Reading a Designed Interface on a DUF503 Protein, Edit by Edit

A valine sits in the middle of this site, on a strand whose side chains face the binder. It offers no charge and no hydrogen-bonding side chain, only a small greasy surface, and the binder reaches it from two helices at once. Around it the target turns more polar, with an arginine on one side and a glutamate on another. The target is a DUF503 domain-containing protein from Geothermobacter hydrogeniphilus, and the binder is a minibinder of 93 residues. All the structures and outcomes here come from computation; nothing has been measured at the bench.

Target sequence: MPVAAASATARSEGWGMIVGILRLELLLHGPQSLKEKRGLLKKLIARLRNRFPISIAEVDHQDCWQRAGLGIVVVGVESAPIERLADRLEEEIAHSGLAETGLRHFELLHYSGVDDSGCI

Starting binder sequence: SIASFERLTKKQAEALLKIAINSWEEIKELLKSGEITKEEAKQNLPTIIAQLVLYKHYLPKNKKSKSGSKKAEKILLEMLEEIMEEPIEILRS

That central valine is the target's Val73. In the starting model, the binder's Leu16 and Ile19 approach it from the first helix, Thr47 and Gln51 from the second. Farther out, binder Glu26 forms a salt bridge with target Arg49, binder Gln12 hydrogen-bonds to target Glu107, and binder Glu6 reaches the backbone of target His110. Each trial below edits the current lead, and an edit is carried forward only if the result ranks higher.

Trial 1 changes threonine 47 to valine, on the binder's second helix. The modelled interface improves, and the edit is carried forward. Thr47 rests against target Ile54, Ser55 and Val73; Val47 keeps all three and adds Val75. The likely reason is polarity: valine gives up a hydroxyl and offers a purely greasy surface to a patch rich in valine and isoleucine. Binder Leu8 loses its contact with Tyr111 along the way.

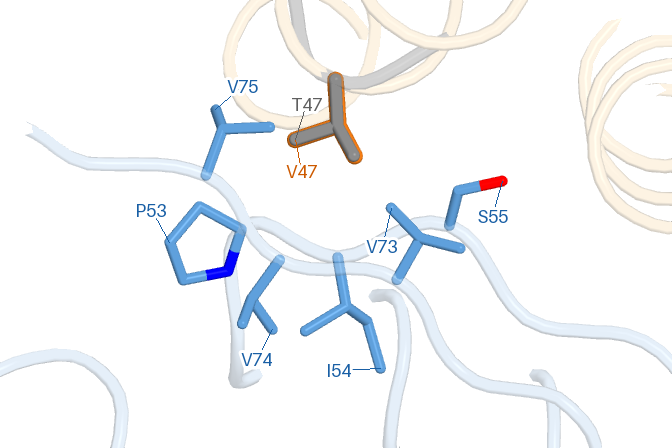
Threonine 47 to valine, old side chain gray, new one orange, and target residues in blue, including Ile54, Ser55, Val73 and Val75. These views use one predicted model apiece and draw its polar contacts as dashes; some don't hold up in repeat predictions, and the text doesn't count them.

Trial 2 takes lysine 18 to glutamate, on the first helix. It ranks level with the current lead, which stays as it was. Lys18 lies against target Val59 and hydrogen-bonds to its backbone. Glu18 still touches Val59 but loses the hydrogen bond. The inference is that this bond contributes little to the prediction, since even a reversal of charge leaves the ranking unmoved.

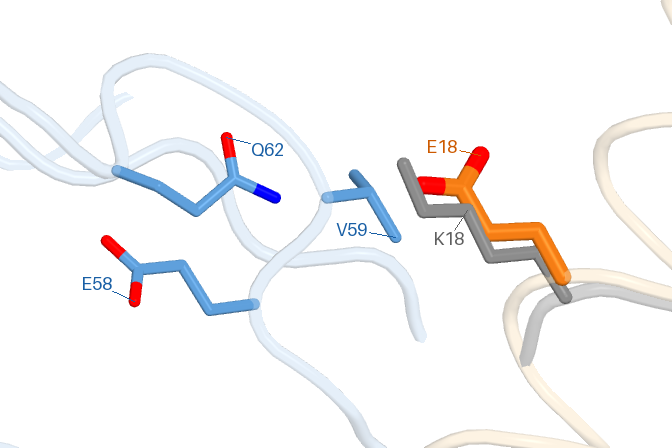
Lysine 18 to glutamate, with target residues Glu58, Val59 and Gln62.

Trial 3 swaps isoleucine 19 to glutamine, also on the first helix. By the score the variant is far inferior, and it is set aside. In the current lead, Ile19 nestles against target Ser55, Ile56, Gly71 and Val73. With Gln19 the model no longer settles on a placement that can be trusted, so there are no new contacts to read. A polar amide is probably a poor match for this largely greasy pocket.

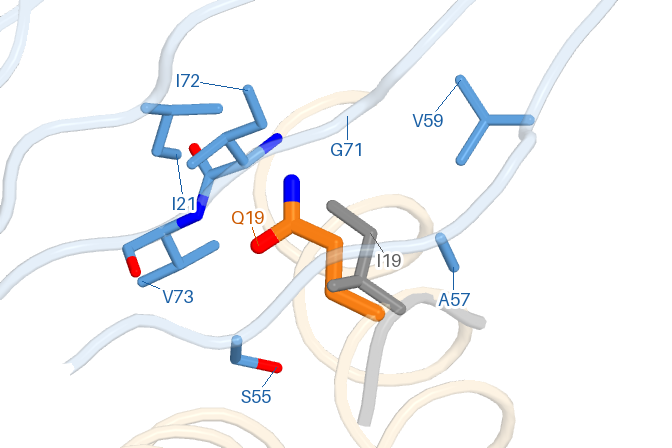
Isoleucine 19 to glutamine, the variant laid onto the earlier design's pose, with target residues including Ser55, Gly71 and Val73.

Trial 4 makes two edits on the first helix, lysine 18 to histidine and isoleucine 27 to tryptophan. The pair ranks far lower, and neither edit is kept. Before the change, Lys18 holds target Val59 and Ile27 rests on target Arg49; afterwards the predicted placement is too uncertain to interpret. Tryptophan's bulk may be hard to fit beside Arg49, but the two edits arrive together and the trial cannot say which one does the harm.

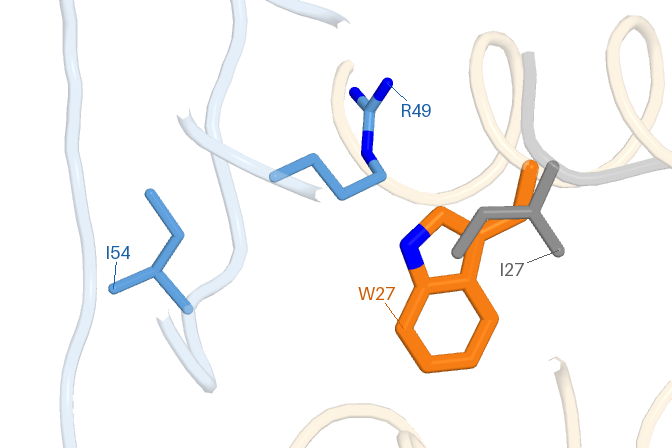
Isoleucine 27 to tryptophan, the variant laid onto the earlier design's pose, with target residues Arg49 and Ile54.

Trial 5 returns to the first helix with isoleucine 19 to valine. The modelled interface deteriorates badly, and the current lead stands. Ile19 touches Ser55, Ile56, Gly71 and Val73 on the target, and once again the variant yields no placement worth reading. Valine is just as greasy as isoleucine but one carbon smaller. Taken with the glutamine result, this suggests that the position needs both greasiness and size.

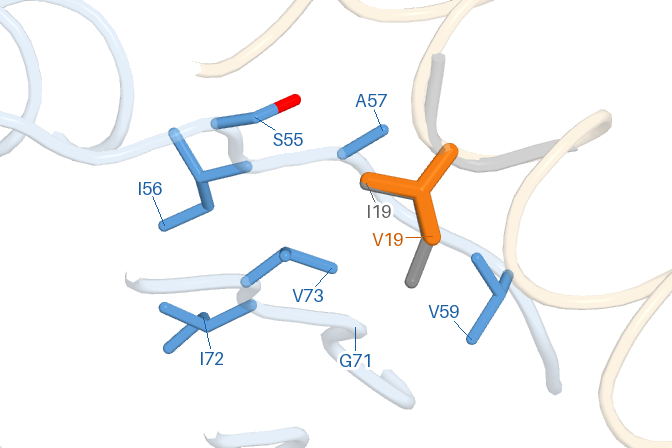
Isoleucine 19 to valine, with target residues including Ser55, Ile56, Gly71 and Val73.

Trial 6 replaces glutamate 26 with tryptophan, farther along the same helix. The variant is neither superior nor inferior by the score, and the current lead is unchanged. Glu26 has its salt bridge with target Arg49. Trp26 gives that up and spreads over target Arg38, Leu41, Lys42, Ile45, Ala57 and Glu58. Nearby, binder Glu29 gains a salt bridge with Lys42, while Ile19 lets go of Ser55 and Ile56, and Asn22 of Ala57. Broad aromatic contact seems to pay for the lost charge pair, with nothing left over.

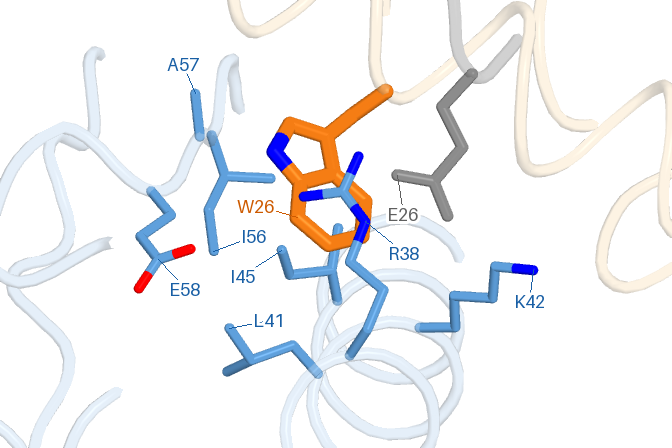
Glutamate 26 to tryptophan, with target residues including Arg38, Leu41, Lys42 and Ile45.

Trial 7 combines leucine 16 to phenylalanine on the first helix with alanine 50 to glutamate on the second. It ranks far lower and is dropped. Leu16 spans target Ile21 and Val73, whereas Phe16 keeps only Val73. Ala50 sits against target Met17, whereas Glu50 lies against Val75. Binder Gln12 also loses Leu109, and Leu54 loses Val19. A charged side chain beside a valine is an unfavorable pairing and may contribute, though the two edits are never separated.

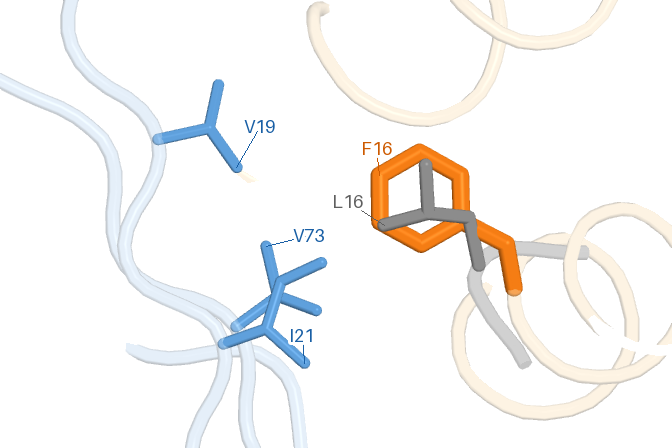
Leucine 16 to phenylalanine, with target residues Val19, Ile21 and Val73.

Trial 8 pairs lysine 18 to glutamate with asparagine 22 to lysine, both on the first helix. This double variant is superior by the score, and both edits are carried forward. Glu18 keeps its contact with target Val59 and loses the backbone hydrogen bond, as before. Asn22 touches target Ala57; Lys22 keeps that contact and hydrogen-bonds to the backbone of Glu58. Glutamate 18 alone makes no difference in trial 2, so the gain depends on lysine 22, either by itself or in combination. A positive charge close to acidic Glu58 is a plausible help.

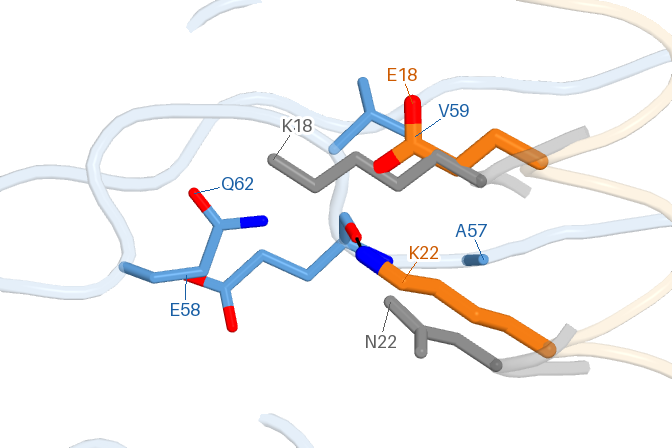
Asparagine 22 to lysine and lysine 18 to glutamate, with target residues Ala57, Glu58, Val59 and Gln62.

Trial 9 turns glutamine 43 to methionine, at the start of the second helix. The modelled interface holds about even, so the current lead remains. Gln43 hydrogen-bonds to the backbone of target Arg49, Asn50 and Phe52 and touches Pro53. Met43 has none of those bonds but lies against Asn50, Arg51, Phe52 and Pro53. It looks like an even trade of polar contact for greasy contact.

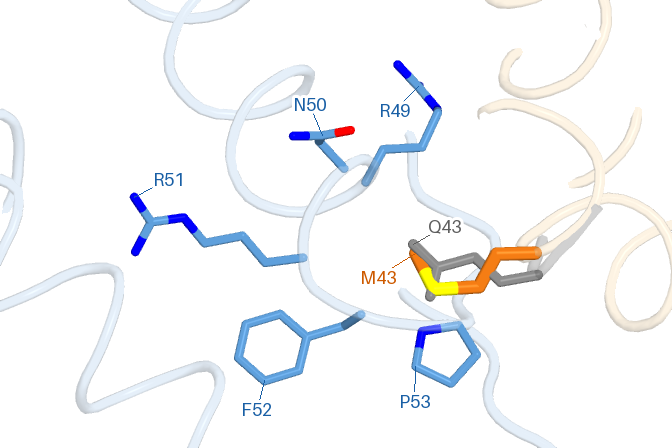
Glutamine 43 to methionine, with target residues Arg49, Asn50, Arg51, Phe52 and Pro53.

Trial 10 edits valine 53 to lysine, on the second helix. The variant ranks higher and becomes the current lead. Neither Val53 nor Lys53 holds a lasting contact with the target. Elsewhere, binder Glu35 gains a salt bridge with target Lys42, while Leu54 loses Val19 and Tyr58 loses Tyr111. These mixed changes do not explain the improvement.

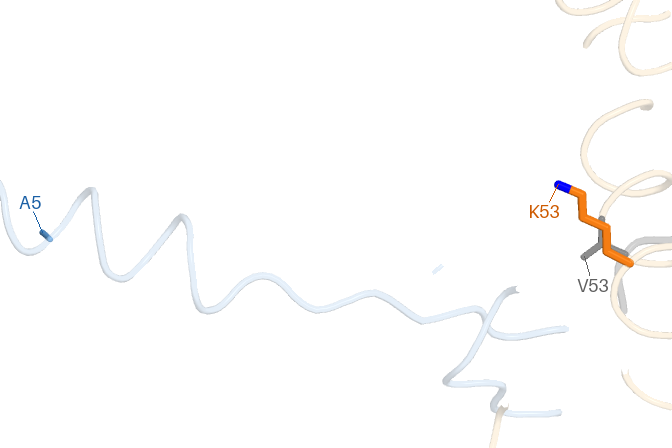
Valine 53 to lysine, with target residue Ala5.

Trial 11 moves to the loop at the front of the binder, with alanine 3 to threonine. It ranks about equal to the current lead and is not adopted. Ala3 has no lasting contact here, and Thr3 only grazes target Ser112 and Gly113. Binder Ile2 also comes to rest on target Trp15. So slight a touch from a small polar side chain probably adds little.

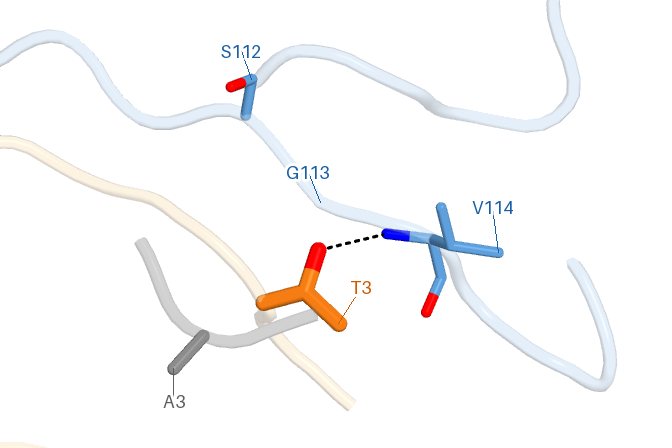
Alanine 3 to threonine, with target residues Ser112, Gly113 and Val114.

Trial 12 trims phenylalanine 5 to valine in the same loop. By the score there is nothing to choose between the two, and the current lead stays. Phe5 brushes target Ser112, while Val5 settles against Tyr111. The aromatic ring has little hold on the target to begin with, which may be why a smaller greasy residue serves as well.

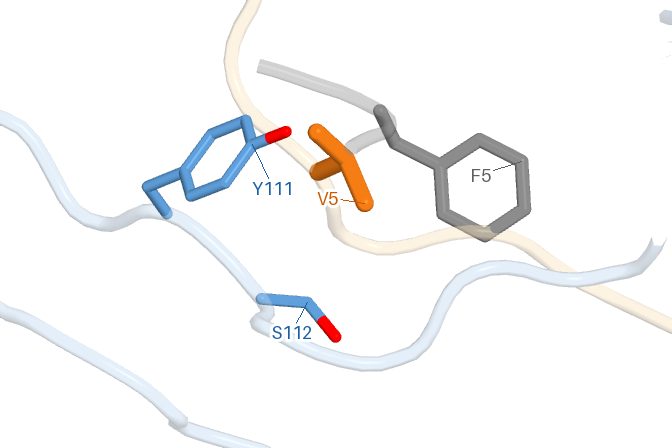
Phenylalanine 5 to valine, with target residues Tyr111 and Ser112.

Trial 13 cuts asparagine 44 to alanine, on the second helix. The modelled interface neither improves nor deteriorates noticeably, and asparagine stays. Asn44 hydrogen-bonds to the backbone of target Arg49, Phe52 and Ile54; Ala44 has only its contact with Arg49. Binder Gln43 picks up a bond to the backbone of Phe52, which may offset part of the loss. Lys22 loses its bond to the backbone of Glu58, yet the ranking holds.

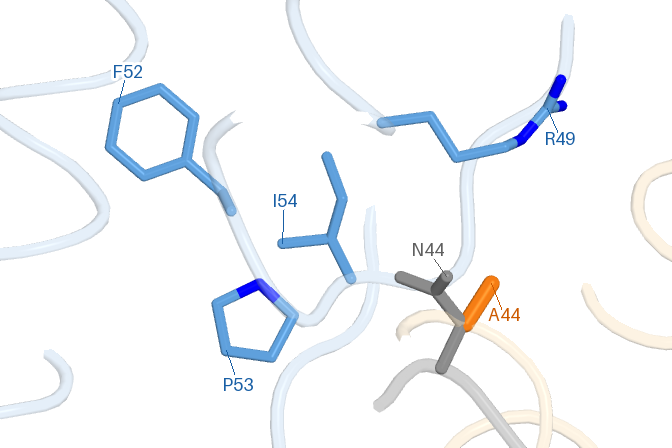
Asparagine 44 to alanine, with target residues Arg49, Phe52, Pro53 and Ile54.

Trial 14 tries glutamine 43 to methionine once more, now on the newer lead. Again the two rank side by side, and glutamine remains. In this lead Gln43 bonds to the backbone of target Arg49 and Asn50 and touches Pro53. Met43 covers Asn50, Arg51, Phe52 and Pro53, and binder Ala50 comes to touch Met17. The same even exchange of polar for greasy contact probably applies.

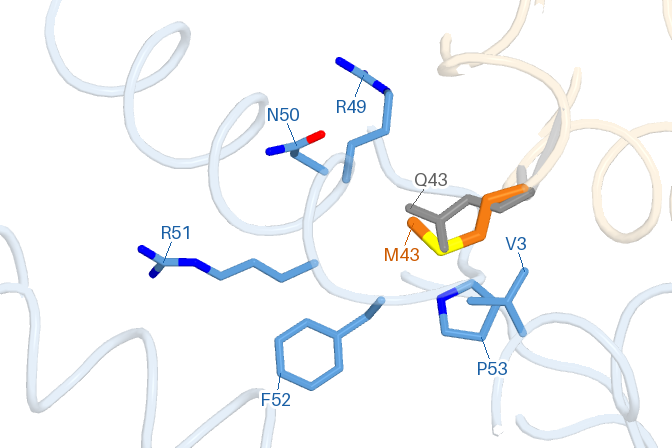
Glutamine 43 to methionine, the old binder laid onto the new pose, with target residues including Arg49, Asn50, Phe52 and Pro53.

Trial 15 alters the binder's first residue, serine 1 to aspartate. The score barely notices, and the current lead is kept. Neither side chain makes lasting contact with the target, so an added negative charge has little there to act on.

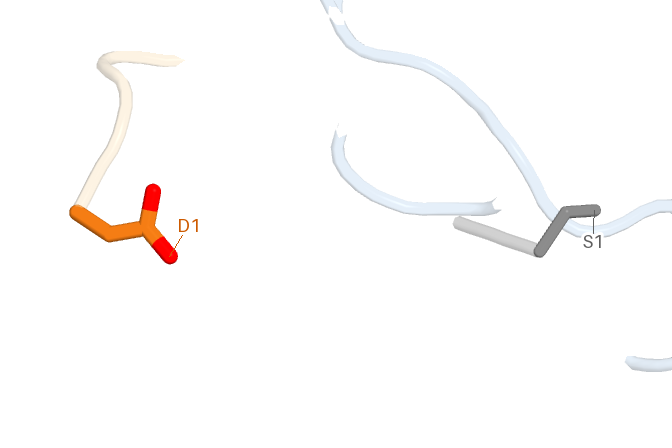
Serine 1 to aspartate, the old binder laid onto the new pose, with no target residue close enough to be drawn.

Trial 16 joins phenylalanine 5 to valine in the loop with isoleucine 21 to asparagine on the first helix. The double variant is inferior by the score and is discarded. Val5 moves onto target His110. Position 21 has no lasting target contact before or after, but binder Ser23 loses its bond to the backbone of Ile56. Contacts from Ala50, Leu54 and Tyr58 increase, yet they do not rescue the ranking. Valine 5 alone is neutral in trial 12, so suspicion falls on asparagine 21 or on the combination. A polar residue may disturb the binder's own packing there.

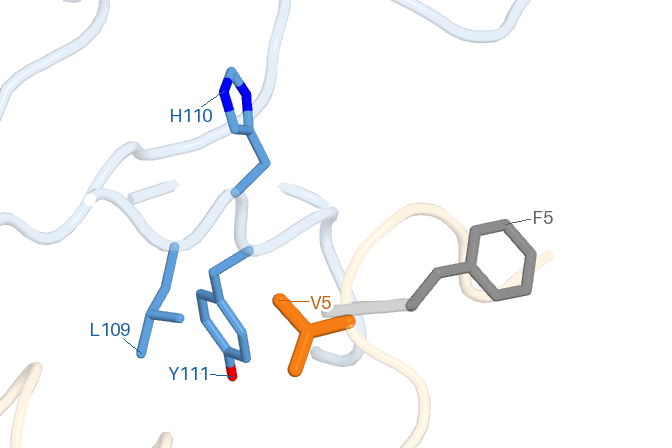
Phenylalanine 5 to valine, the old binder laid onto the new pose, with target residues Leu109, His110 and Tyr111.

Trial 17 shortens isoleucine 27 to valine on the first helix and changes glutamine 43 to methionine on the second. The pair matches the current lead without passing it, so neither edit is kept. Val27 still rests on target Arg49, as Ile27 does, and Met43 makes its familiar swap of hydrogen bonds for contact with Asn50, Arg51, Phe52 and Pro53. The smaller greasy residue at 27 seems to be enough for Arg49.

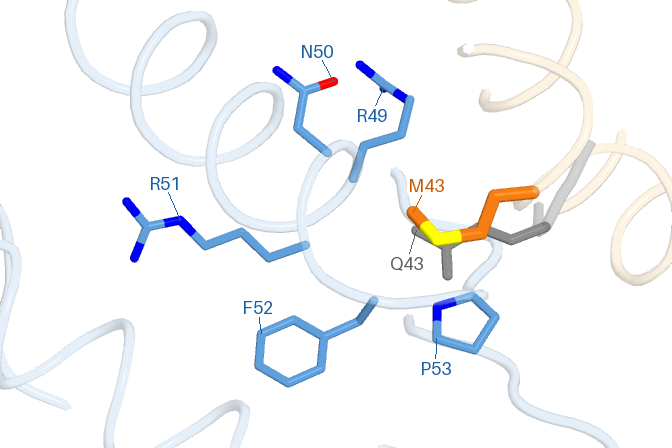
Glutamine 43 to methionine, with target residues Arg49, Asn50, Arg51, Phe52 and Pro53.

Trial 18 sets serine 4 to proline and leucine 8 to methionine, both in the front loop. The result is on a par with the current lead, which is retained. Ser4 skims target His110 and Ser112, and Pro4 touches neither. Leu8 only grazes Leu109, while Met8 makes firmer contact. Phe5 gains Ser112, and Lys22 loses its bond to the backbone of Glu58. Small gains and losses appear to cancel.

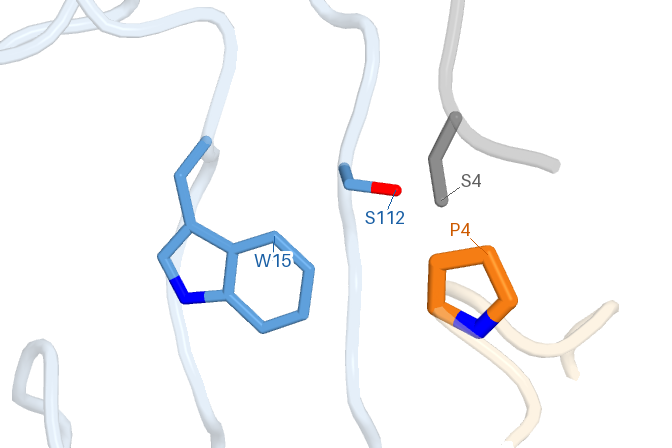
Serine 4 to proline, the old binder laid onto the new pose, with target residues Trp15 and Ser112.

Trial 19 brings together alanine 3 to threonine in the loop and glutamine 43 to methionine on the second helix. It ranks no higher and no lower to speak of, and the current lead stands. Thr3 grazes Ser112, Met43 lies across Asn50, Arg51, Phe52 and Pro53 in place of its hydrogen bonds, and Ala50 touches Met17. Two edits that are neutral alone seem to stay neutral together.

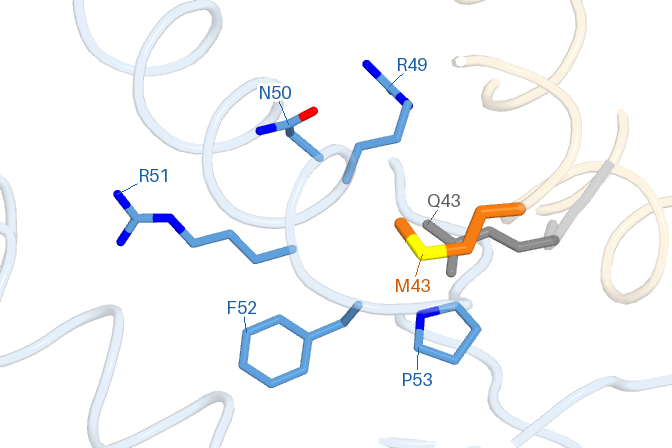
Glutamine 43 to methionine, with target residues Arg49, Asn50, Arg51, Phe52 and Pro53.

The best design is therefore the one that emerges from trial 10. It carries valine 47, glutamate 18, lysine 22 and lysine 53, and it ranks far higher than the starting design, with a confidently predicted interface.

Final binder sequence: SIASFERLTKKQAEALLEIAIKSWEEIKELLKSGEITKEEAKQNLPVIIAQLKLYKHYLPKNKKSKSGSKKAEKILLEMLEEIMEEPIEILRS

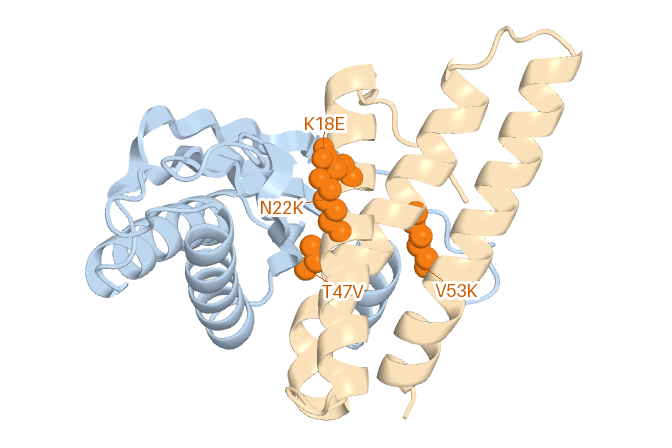
The whole final complex, target pale blue and binder pale orange, with the side chains that differ from the start as orange spheres.

So what does this target want from a binder? The predictions favor a greasy center around Val73. Position 19 gives the clearest lesson: keep isoleucine, because both a polar residue and a slightly smaller greasy one are predicted to be far worse. Position 47 favors valine over threonine. Leucine 16 and alanine 50 look worth keeping, though their replacements fail only as a pair, so the blame stays shared.

Around that center, the predictions favor charge and polarity matched to the target. Lysine 22 beside Glu58 does well in company with glutamate 18, although its hydrogen bond comes and goes without moving the ranking. Position 26 accepts either glutamate, paired with Arg49, or a broad tryptophan. Position 43 takes glutamine or methionine, and position 44 asparagine or alanine. Position 27 tolerates valine, while tryptophan there is suspect, having failed alongside histidine 18. Glu6, Gln12, Gln51 and Leu54 also make contacts in the final model, but no trial tests them.

Away from the target, lysine 53 is favored for reasons the contacts do not show, and asparagine 21 is best avoided, with some doubt because it is tried only beside valine 5. The front loop, at positions 1, 3, 4, 5 and 8, has little effect in the edits tried. The predictions favor protecting the greasy center first, then matching charge at its edges.